The binder covers a surface of a response regulator receiver protein from Anaeromyxobacter that is made of one helix and the loops beside it. Acidic residues cluster where this helix begins, hydrophobic side chains line its exposed face, and arginines project toward its far end. All structures and effects on binding described here are computed, and none has been measured.

Target sequence: MQAVQPPSTTPEARDPARARPLVLHVEDDEATRYLVARLLTRGGFDVVGAATGREALARLEDRPDAIVLDVKLPDITGFQLCRHLRGDPRSASVPIIHLSASHPLPEDQRYGLAVGADAYLVHPVDGAVLTETLRRLMDRSTGHPPPPQAG

Starting binder sequence: QRKDYRFYRRIIRRFVDLLRKLPGSDADDKEILQKIDKILEEYEDESEPEDDDREYRKEQKRFIRYHREFLIDEIREFRRRR

Predicted starting complex, target first:
């Protein structure tokens, strides 16, 4: 019942040795991983990629500041991965965004948020929307609802 | 439902191919822009049939335009560093 404290005024990396926040991007399509990494780098983030849910879990040792999940992955769904991440102490409080082309319906969005994601974005989304959403979630990692998203 | 997903993936792959060719290319920026514009024309020709959601098509066009501008800026940044 404690009042929720807003995060600091600017997003910052959880690891003080980092100059830029680290995003884990989980996406099986190599071209999409490349493009999103370029968009996020331009937005002021460092990015590490994972092509599968298993690789994403291994990448938690890098201590990402936020996670962007595609729903369609070769080993598990991004929804299942989100549930695992919320159950893992390394990532339970890390902002999670679903970013999906394959699951665009409002029902998919409601389900993605219900399993624990902080936002749900549907392709096609531009990089400014993605980076702005990440910054807001990292500023408000506690206590604030995510803003509505336009695709 | 997933028809738009496949078209989207095709566009991204074509743009990434252009980005990856920049280090080995002396192509004029106009030539690169013409290739980008040709991709956009092919996508628009392939993107019908009748969609149930005209707003989704508008969003696809905004996405493509944003990434065209992004590619142009990447080309300029790459040329500047070389």
């Amino acid at each position: 019942m404690q009042a929720v404290q807003p995060p600091s005024t600017t997003p910052e990396a959880r690891d003080p040795a980092r100059a830029r926040p680290l995003v884990l991007h989980v996406e099986d399509d190599e071209a999409t991983r490349y493009l999103v990494a370029r968009l996020l780098t331009r937005g002021g983030f460092d990015v590490v990629g994972a092509a599968t849910g298993r690789e994403a879990l291994a990448r938690l040792e890098d201590r990402p500041d936020a996670i962007v999940l595609d729903v369609k992955l070769p080993d598990i769904t991004g929804f299942q991965l989100c549930r695992h991440l919320r159950g893992d102490p390394r990532s339970a409080s890390v902002p999670i965004i679903h970013l999906s082309a394959s699951h665009p319906l409002p029902e998919d969005q409601r389900y993605g948020l219900a399993v624990g994601a902080d936002a749900y974005l549907v392709h096609p989304v531009d990089g400014a929307v993605l980076t702005e959403t990440l910054r807001r979630l990292m500023d408000r990692s506690t206590g604030h609802p995510p803003p509505p998203q336009a695709g | 439902q997933r028809k738009d997903y496949r078209f989207y993936r095709r566009i991204i792959r074509r743009f990434v191919d252009l980005l990856r060719k920049l280090p080995g290319s002396d192509a004029d920026d106009k030539e690169i822009l013409q290739k980008i514009d040709k991709i956009l024309e092919e996508y628009e020709d392939e993107s019908e049939p009748e969609d149930d959601d005209r707003e989704y098509r508008k969003e696809q066009k905004r996405f493509i335009r944003y990434h065209r501008e992004f590619l142009i800026d990447e080309i300029r940044e790459f040329r500047r560093r070389r």

The starting binder, a minibinder of 82 residues, meets this surface with its first and third helices. Each mutant is made from and compared with the parent, meaning the best design so far. Replacements always refer to the binder.

What happens with Y5D+F70E, which puts an acid in each of these helices? Predicted affinity is lower. In the parent, Y5 rests against the target's A101 and S102, while F70 lies among its L35, R38, L39 and R42. The mutant cannot be placed reliably on the target. Losing the rings probably costs nonpolar contact, although the two replacements cannot be judged separately.

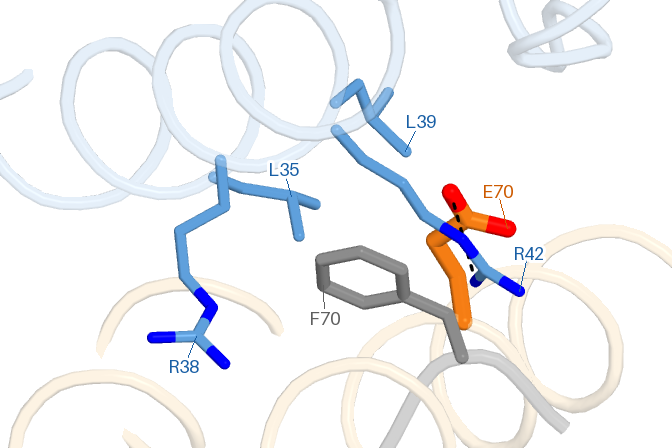
F70E is shown with target residues L35, R38, L39 and R42, with the old side chain in gray, the new one in orange and the target's residues in blue. Here and below, any dashes link polar atoms that lie close in one sampled model; the discussion ignores those that don't recur across predictions.

How does R20H, in the first helix, compare with the parent? Its predicted effect is negative. R20 forms a salt bridge with the target's E30 and leans on its Y34, whereas the histidine mutant has no dependable bound arrangement. Histidine is shorter and mostly uncharged, so it probably cannot preserve the pairing with E30.

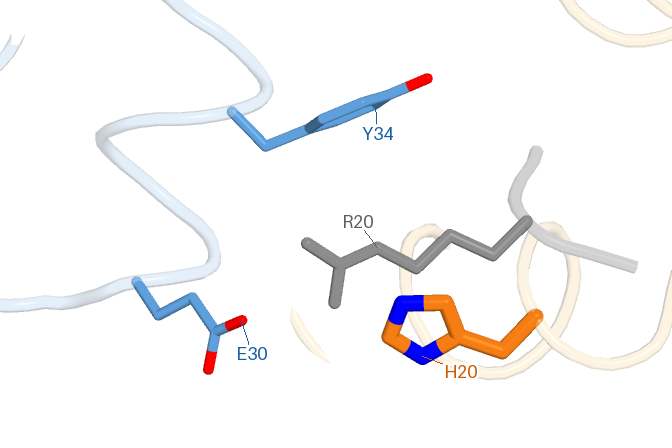
R20H is shown beside the target's E30 and Y34.

What comes of L19Q+F63I+H67I+D73Q, spread over both helices? Together they lower predicted affinity. In the parent, L19 touches the target's Y34, F63 meets P124, H67 meets L35, and D73 pairs with R42. The mutant's position on the target is uncertain, and with so much altered, no single replacement can be blamed.

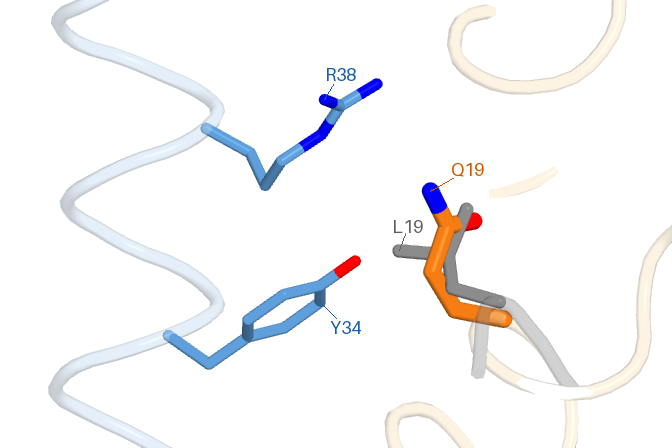
L19Q appears with target residues Y34 and R38.

How does R20L+E59K fare? The predicted effect is negative, and the modelled complex is unreliable. Leucine offers a nonpolar surface but has no charge to pair with the target's E30. E59, in the third helix, only grazes the target's P124 in the parent. Losing R20 is the likelier cause, given the histidine result, though the charge reversal at 59 may contribute.

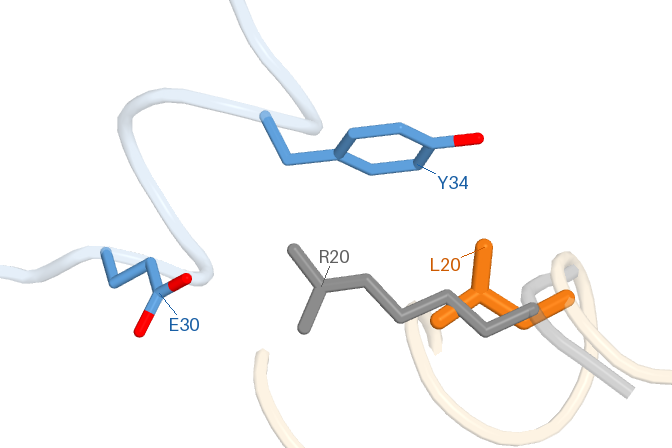
R20L is drawn with the target's E30 and Y34.

What does Y8L do in the first helix? It lowers predicted affinity. The parent's Y8 lies against the target's A101 and H123 and hydrogen-bonds to H123. No trustworthy placement emerges for the mutant. Leucine has neither tyrosine's reach nor a polar group, and either could matter beside these loops.

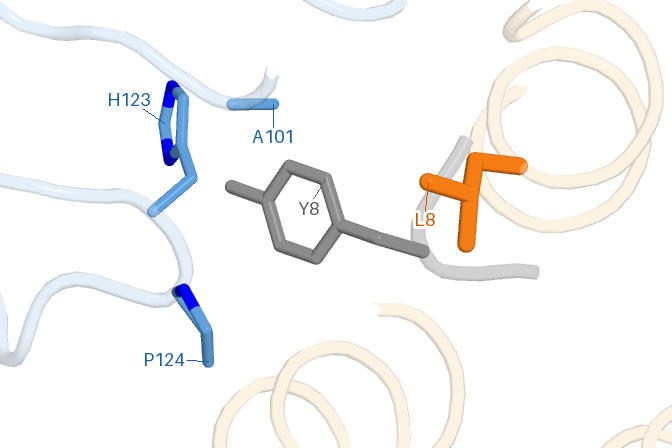
Y8L is shown among target residues A101, H123 and P124.

What about F70D on its own? Predicted affinity comes out lower, and the binder's position is unresolved. An acid might seem suited to the target's R38 and R42, but the ring of F70 also covers L35 and L39. A short, charged side chain is probably a poor cover for those leucines.

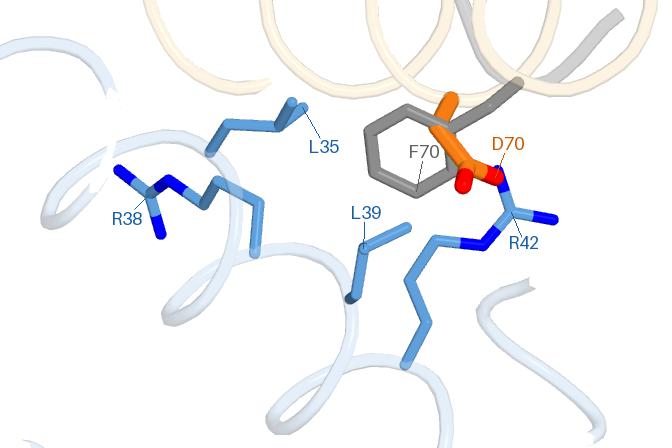
F70D appears with the target's L35, R38, L39 and R42.

Where does Y5R+D73E leave the design? Predicted affinity is higher, and this mutant becomes the parent. R5 only brushes the target's A101, where tyrosine lay against both A101 and S102. E73 rests on the target's R42 without the former salt bridge, and the binder's H67 loses its contact with L35. These contacts do not explain the gain, and neither replacement can be credited alone.

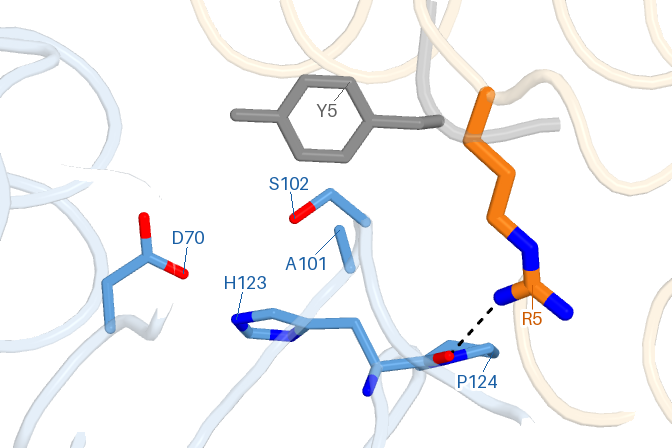
Y5R is shown with target residues D70, A101, S102, H123 and P124.

What follows from Y66N+F70W, both in the third helix? The predicted effect is strongly negative. The parent's Y66 touches the target's L39, D126 and G127 and hydrogen-bonds to the G127 backbone, while F70 occupies the patch around L35 and L39. The mutant has no credible bound position. Asparagine may be too short, tryptophan too bulky, or both.

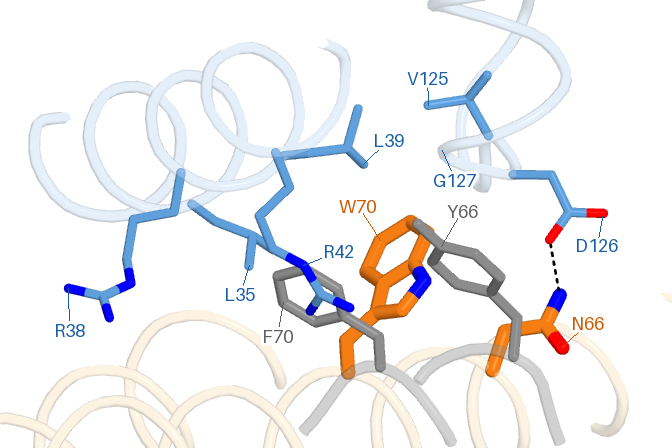
Y66N and F70W are drawn with target residues L35, R38, L39, R42, V125, D126 and G127.

How does I12T, in the first helix, turn out? Its predicted effect is positive, and it is carried forward. Threonine keeps isoleucine's contacts with the target's A31 and L35 and adds one with T32. Elsewhere, the binder's Y66 gains a hydrogen bond to the backbone of the target's A128. A smaller, partly polar side chain may fit this spot better, or may let the binder settle differently.

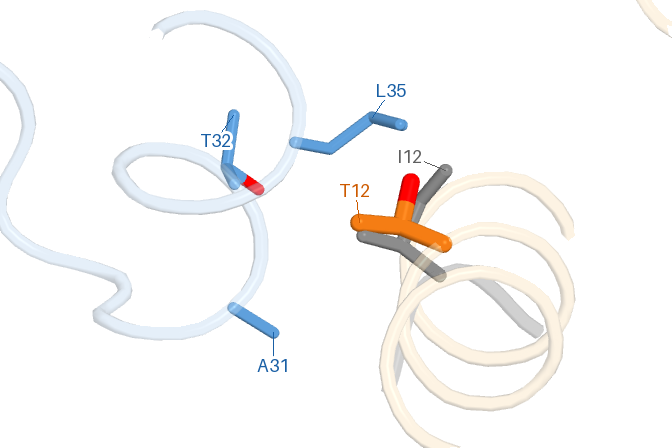
I12T sits beside the target's A31, T32 and L35.

What is the result of R20P+E74S? Predicted affinity is much lower, with no reliable model of the complex. The mutant gives up R20's salt bridge to the target's E30 and E74's salt bridges to R38 and R42. Proline can also distort the first helix. Any of these could contribute to the loss.

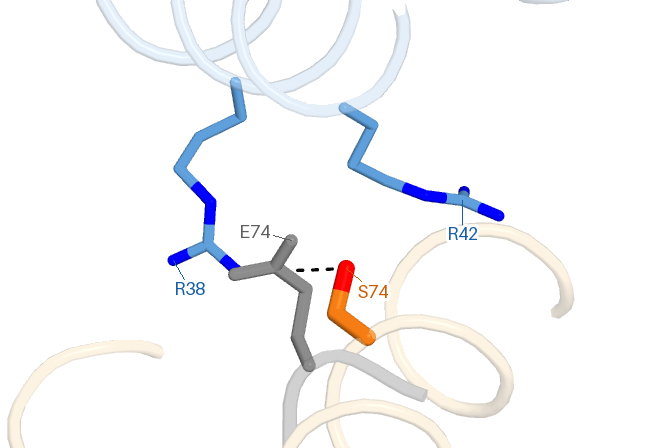
E74S is shown facing target residues R38 and R42.

How does Y8R+Y66A compare? It has a large negative predicted effect. Y8 lay against the target's A101, H123 and P124, with a hydrogen bond to H123, but R8 only skims them. A66 makes no lasting contact, giving up tyrosine's contacts with L39, G127 and A128 and its bond to the A128 backbone. The binder's Y43 also leaves the target's P124. This pair alone cannot show which replacement matters more.

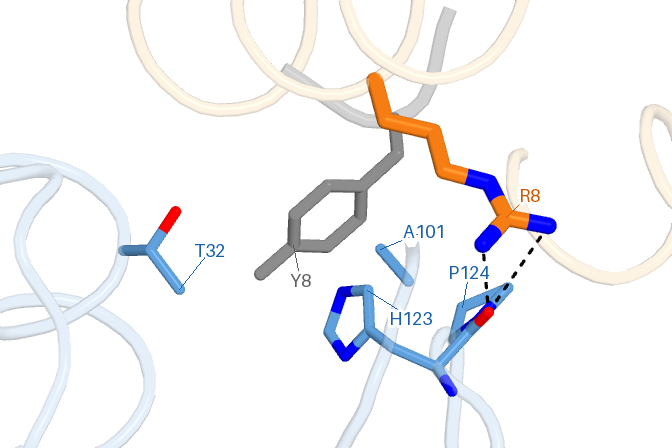
Y8R appears with the target's T32, A101, H123 and P124.

What happens with Y66G alone? Predicted affinity is far lower. Glycine merely grazes the target's P124, keeping none of tyrosine's contacts, and the whole binder shifts. Its F63 reaches the target's H123, but Y8 loses H123 and T12 loses L35. The tyrosine at 66 appears to hold the binder in register, and glycine may also loosen the third helix.

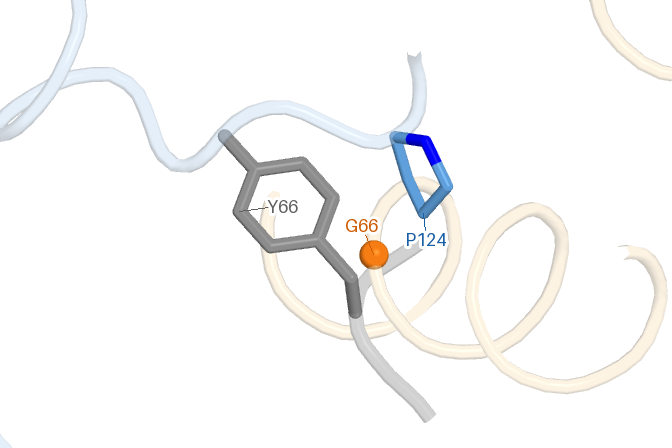
Y66G is shown near the target's P124, with the old binder laid onto the new pose.

What does F15Y+E73V bring? The predicted effect is large and negative. F15, in the first helix, touches the target's L35, but Y15 makes no persistent contact. V73 rests on R42, where E73 had a backbone hydrogen bond. The binder's Y66 trades the target's A128 for V125, and Y43 loses P124. The added hydroxyl at 15 may be unwelcome near a leucine, though its effect is not isolated.

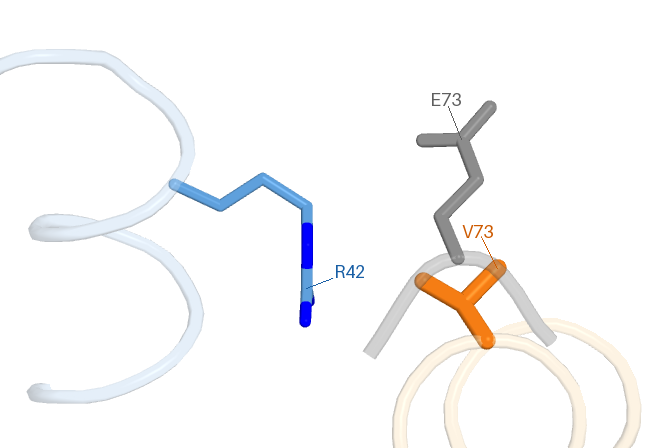
E73V is drawn next to the target's R42.

How does the third helix take H67K+F70I+E73D+E74H? Predicted affinity ends up much lower, and the binder's placement is doubtful. In the parent, H67 hydrogen-bonds to the target's V125 backbone, F70 covers the leucine patch, E73 has a backbone hydrogen bond with R42, and E74 pairs with R38 and R42. Losing the ring at 70 and the acid at 74 is a plausible cause, but the four replacements cannot be disentangled.

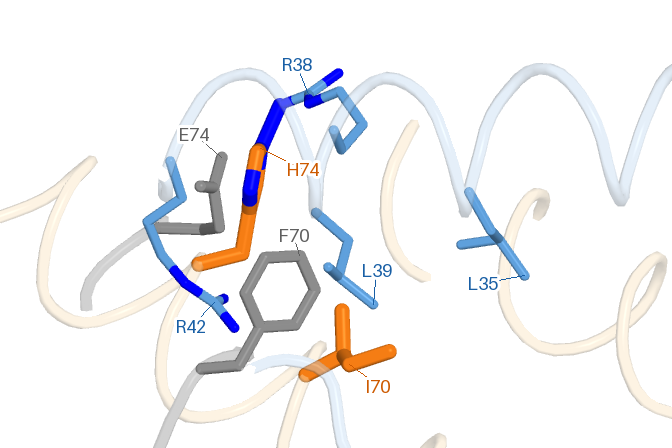
F70I and E74H are shown with target residues L35, R38, L39 and R42.

What about Y8R+P23I, in the first helix and a loop? Predicted affinity is higher, making this the new parent. R8 gives up tyrosine's contacts with the target's H123 and P124 but stays against A101 and hydrogen-bonds to its backbone. I23 lightly touches R38, where proline had no regular partner. The binder's Y66 gains H123, P124 and a hydrogen bond to the V125 backbone, while its R9 loses the salt bridge to D29, T12 loses L35 and Y43 loses P124.

Neither replacement is isolated, but the result suggests that Y66A was the main problem in Y8R+Y66A. Arginine, unlike leucine, retains length and hydrogen bonding at position 8.

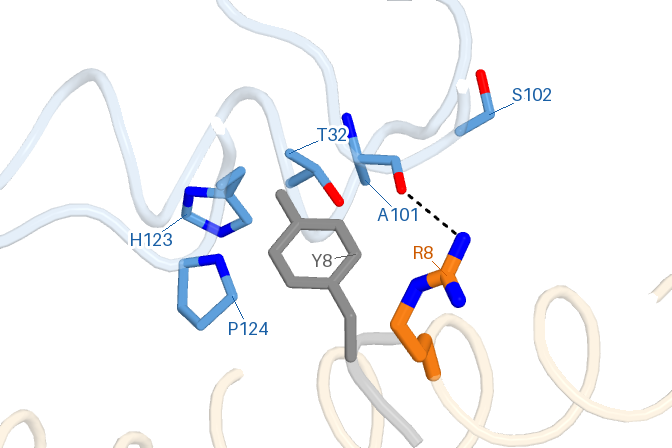
Y8R is drawn among the target's T32, A101, S102, H123 and P124.

What is the outcome of H67M+E73D+E77Y+R79Q, all in the third helix? The predicted effect is positive, and all four are kept. Methionine settles against the target's L35, which histidine only brushed. Y77 lies against R42 without glutamate's salt bridge, position 73 still just grazes R42, and position 79 stays clear of the target. The binder's R8 gains a hydrogen bond to the H123 backbone and its F78 meets R38, although R80 comes near the like-charged R42. Fuller nonpolar contact may explain the gain, which belongs to the group as a whole.

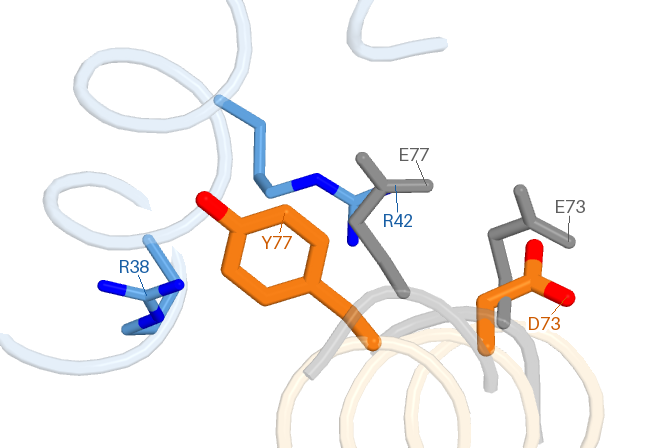
E77Y and E73D appear with target residues R38 and R42.

How does R14A+F70I do? Its predicted affinity is far lower. Position 14, in the first helix, has no sustained target contact before or after. I70 still touches the target's L35 and L39 but loses R38, and the binder's Y66 loses H123. The smaller, branched side chain probably fills the site less well than phenylalanine, though an indirect effect of R14A cannot be excluded.

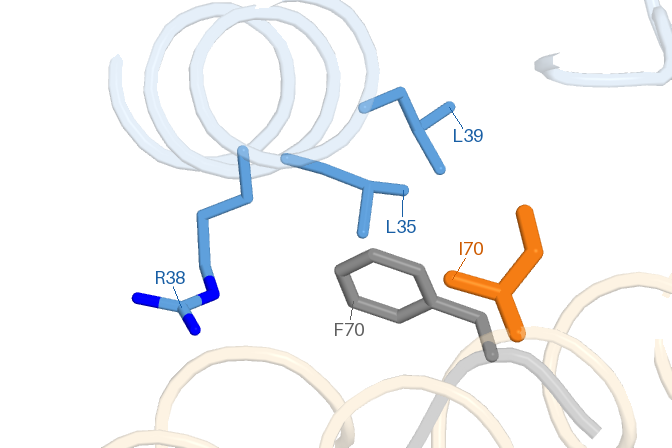
F70I is shown with the target's L35, R38 and L39.

What does R13M change in the first helix? The predicted effect is negative. R13 forms a salt bridge with the target's D29, whereas methionine makes only slight contact with A31. The binder's R9 picks up D29, but Y66 loses H123. The substitute salt bridge apparently does not make up for these losses.

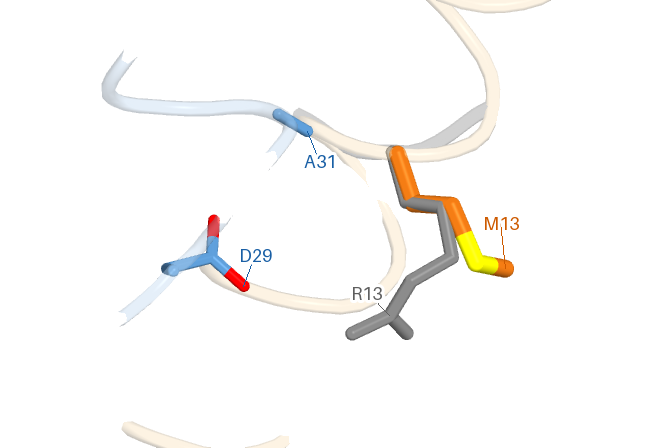
R13M lies near target residues D29 and A31.

The best design overall is the parent that emerged from H67M+E73D+E77Y+R79Q. Relative to the start it carries Y5R+Y8R+I12T+P23I+H67M+E77Y+R79Q, with position 73 back at aspartate. Its predicted affinity is much higher than the starting binder's, and its interface is modelled with confidence.

Final binder sequence: QRKDRRFRRRITRRFVDLLRKLIGSDADDKEILQKIDKILEEYEDESEPEDDDREYRKEQKRFIRYMREFLIDEIRYFQRRR

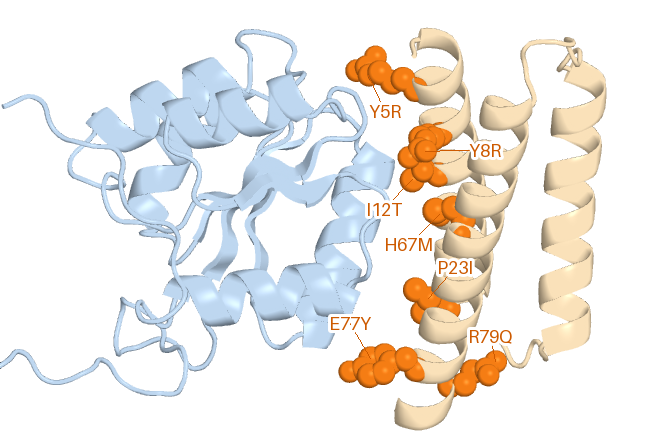
The whole final complex is shown with the target in pale blue, the binder in pale orange and the side chains that differ from the start as orange spheres.

For this target, the predictions favor a hydrophobic center flanked by matching charges. On the binder's first helix, R9 pairs with the target's E27 and D28, R13 with D29, and R20 with E30. Single replacements support arginine at 13 and 20, while position 9 is untested. Threonine is preferred to isoleucine at 12, beside the target's A31, and position 8 seems to suit a long side chain that can hydrogen-bond near A101 and H123.

On the third helix, the predictions favor tyrosine at 66, against the target's H123, P124 and V125, and phenylalanine at 70, over L35, R38 and L39. Every mutant that alters either has lower predicted affinity. The binder's E74 pairs with the target's R38 and R42, while M67 covers L35 and Y77 meets R42, though the evidence for these three comes only from combined replacements, as it does for R5 and I23.

The changes to avoid, by these predictions, are shrinking Y66, putting an acid or another substitute in place of F70, placing leucine at 8, and removing the positive charge at 13 or 20.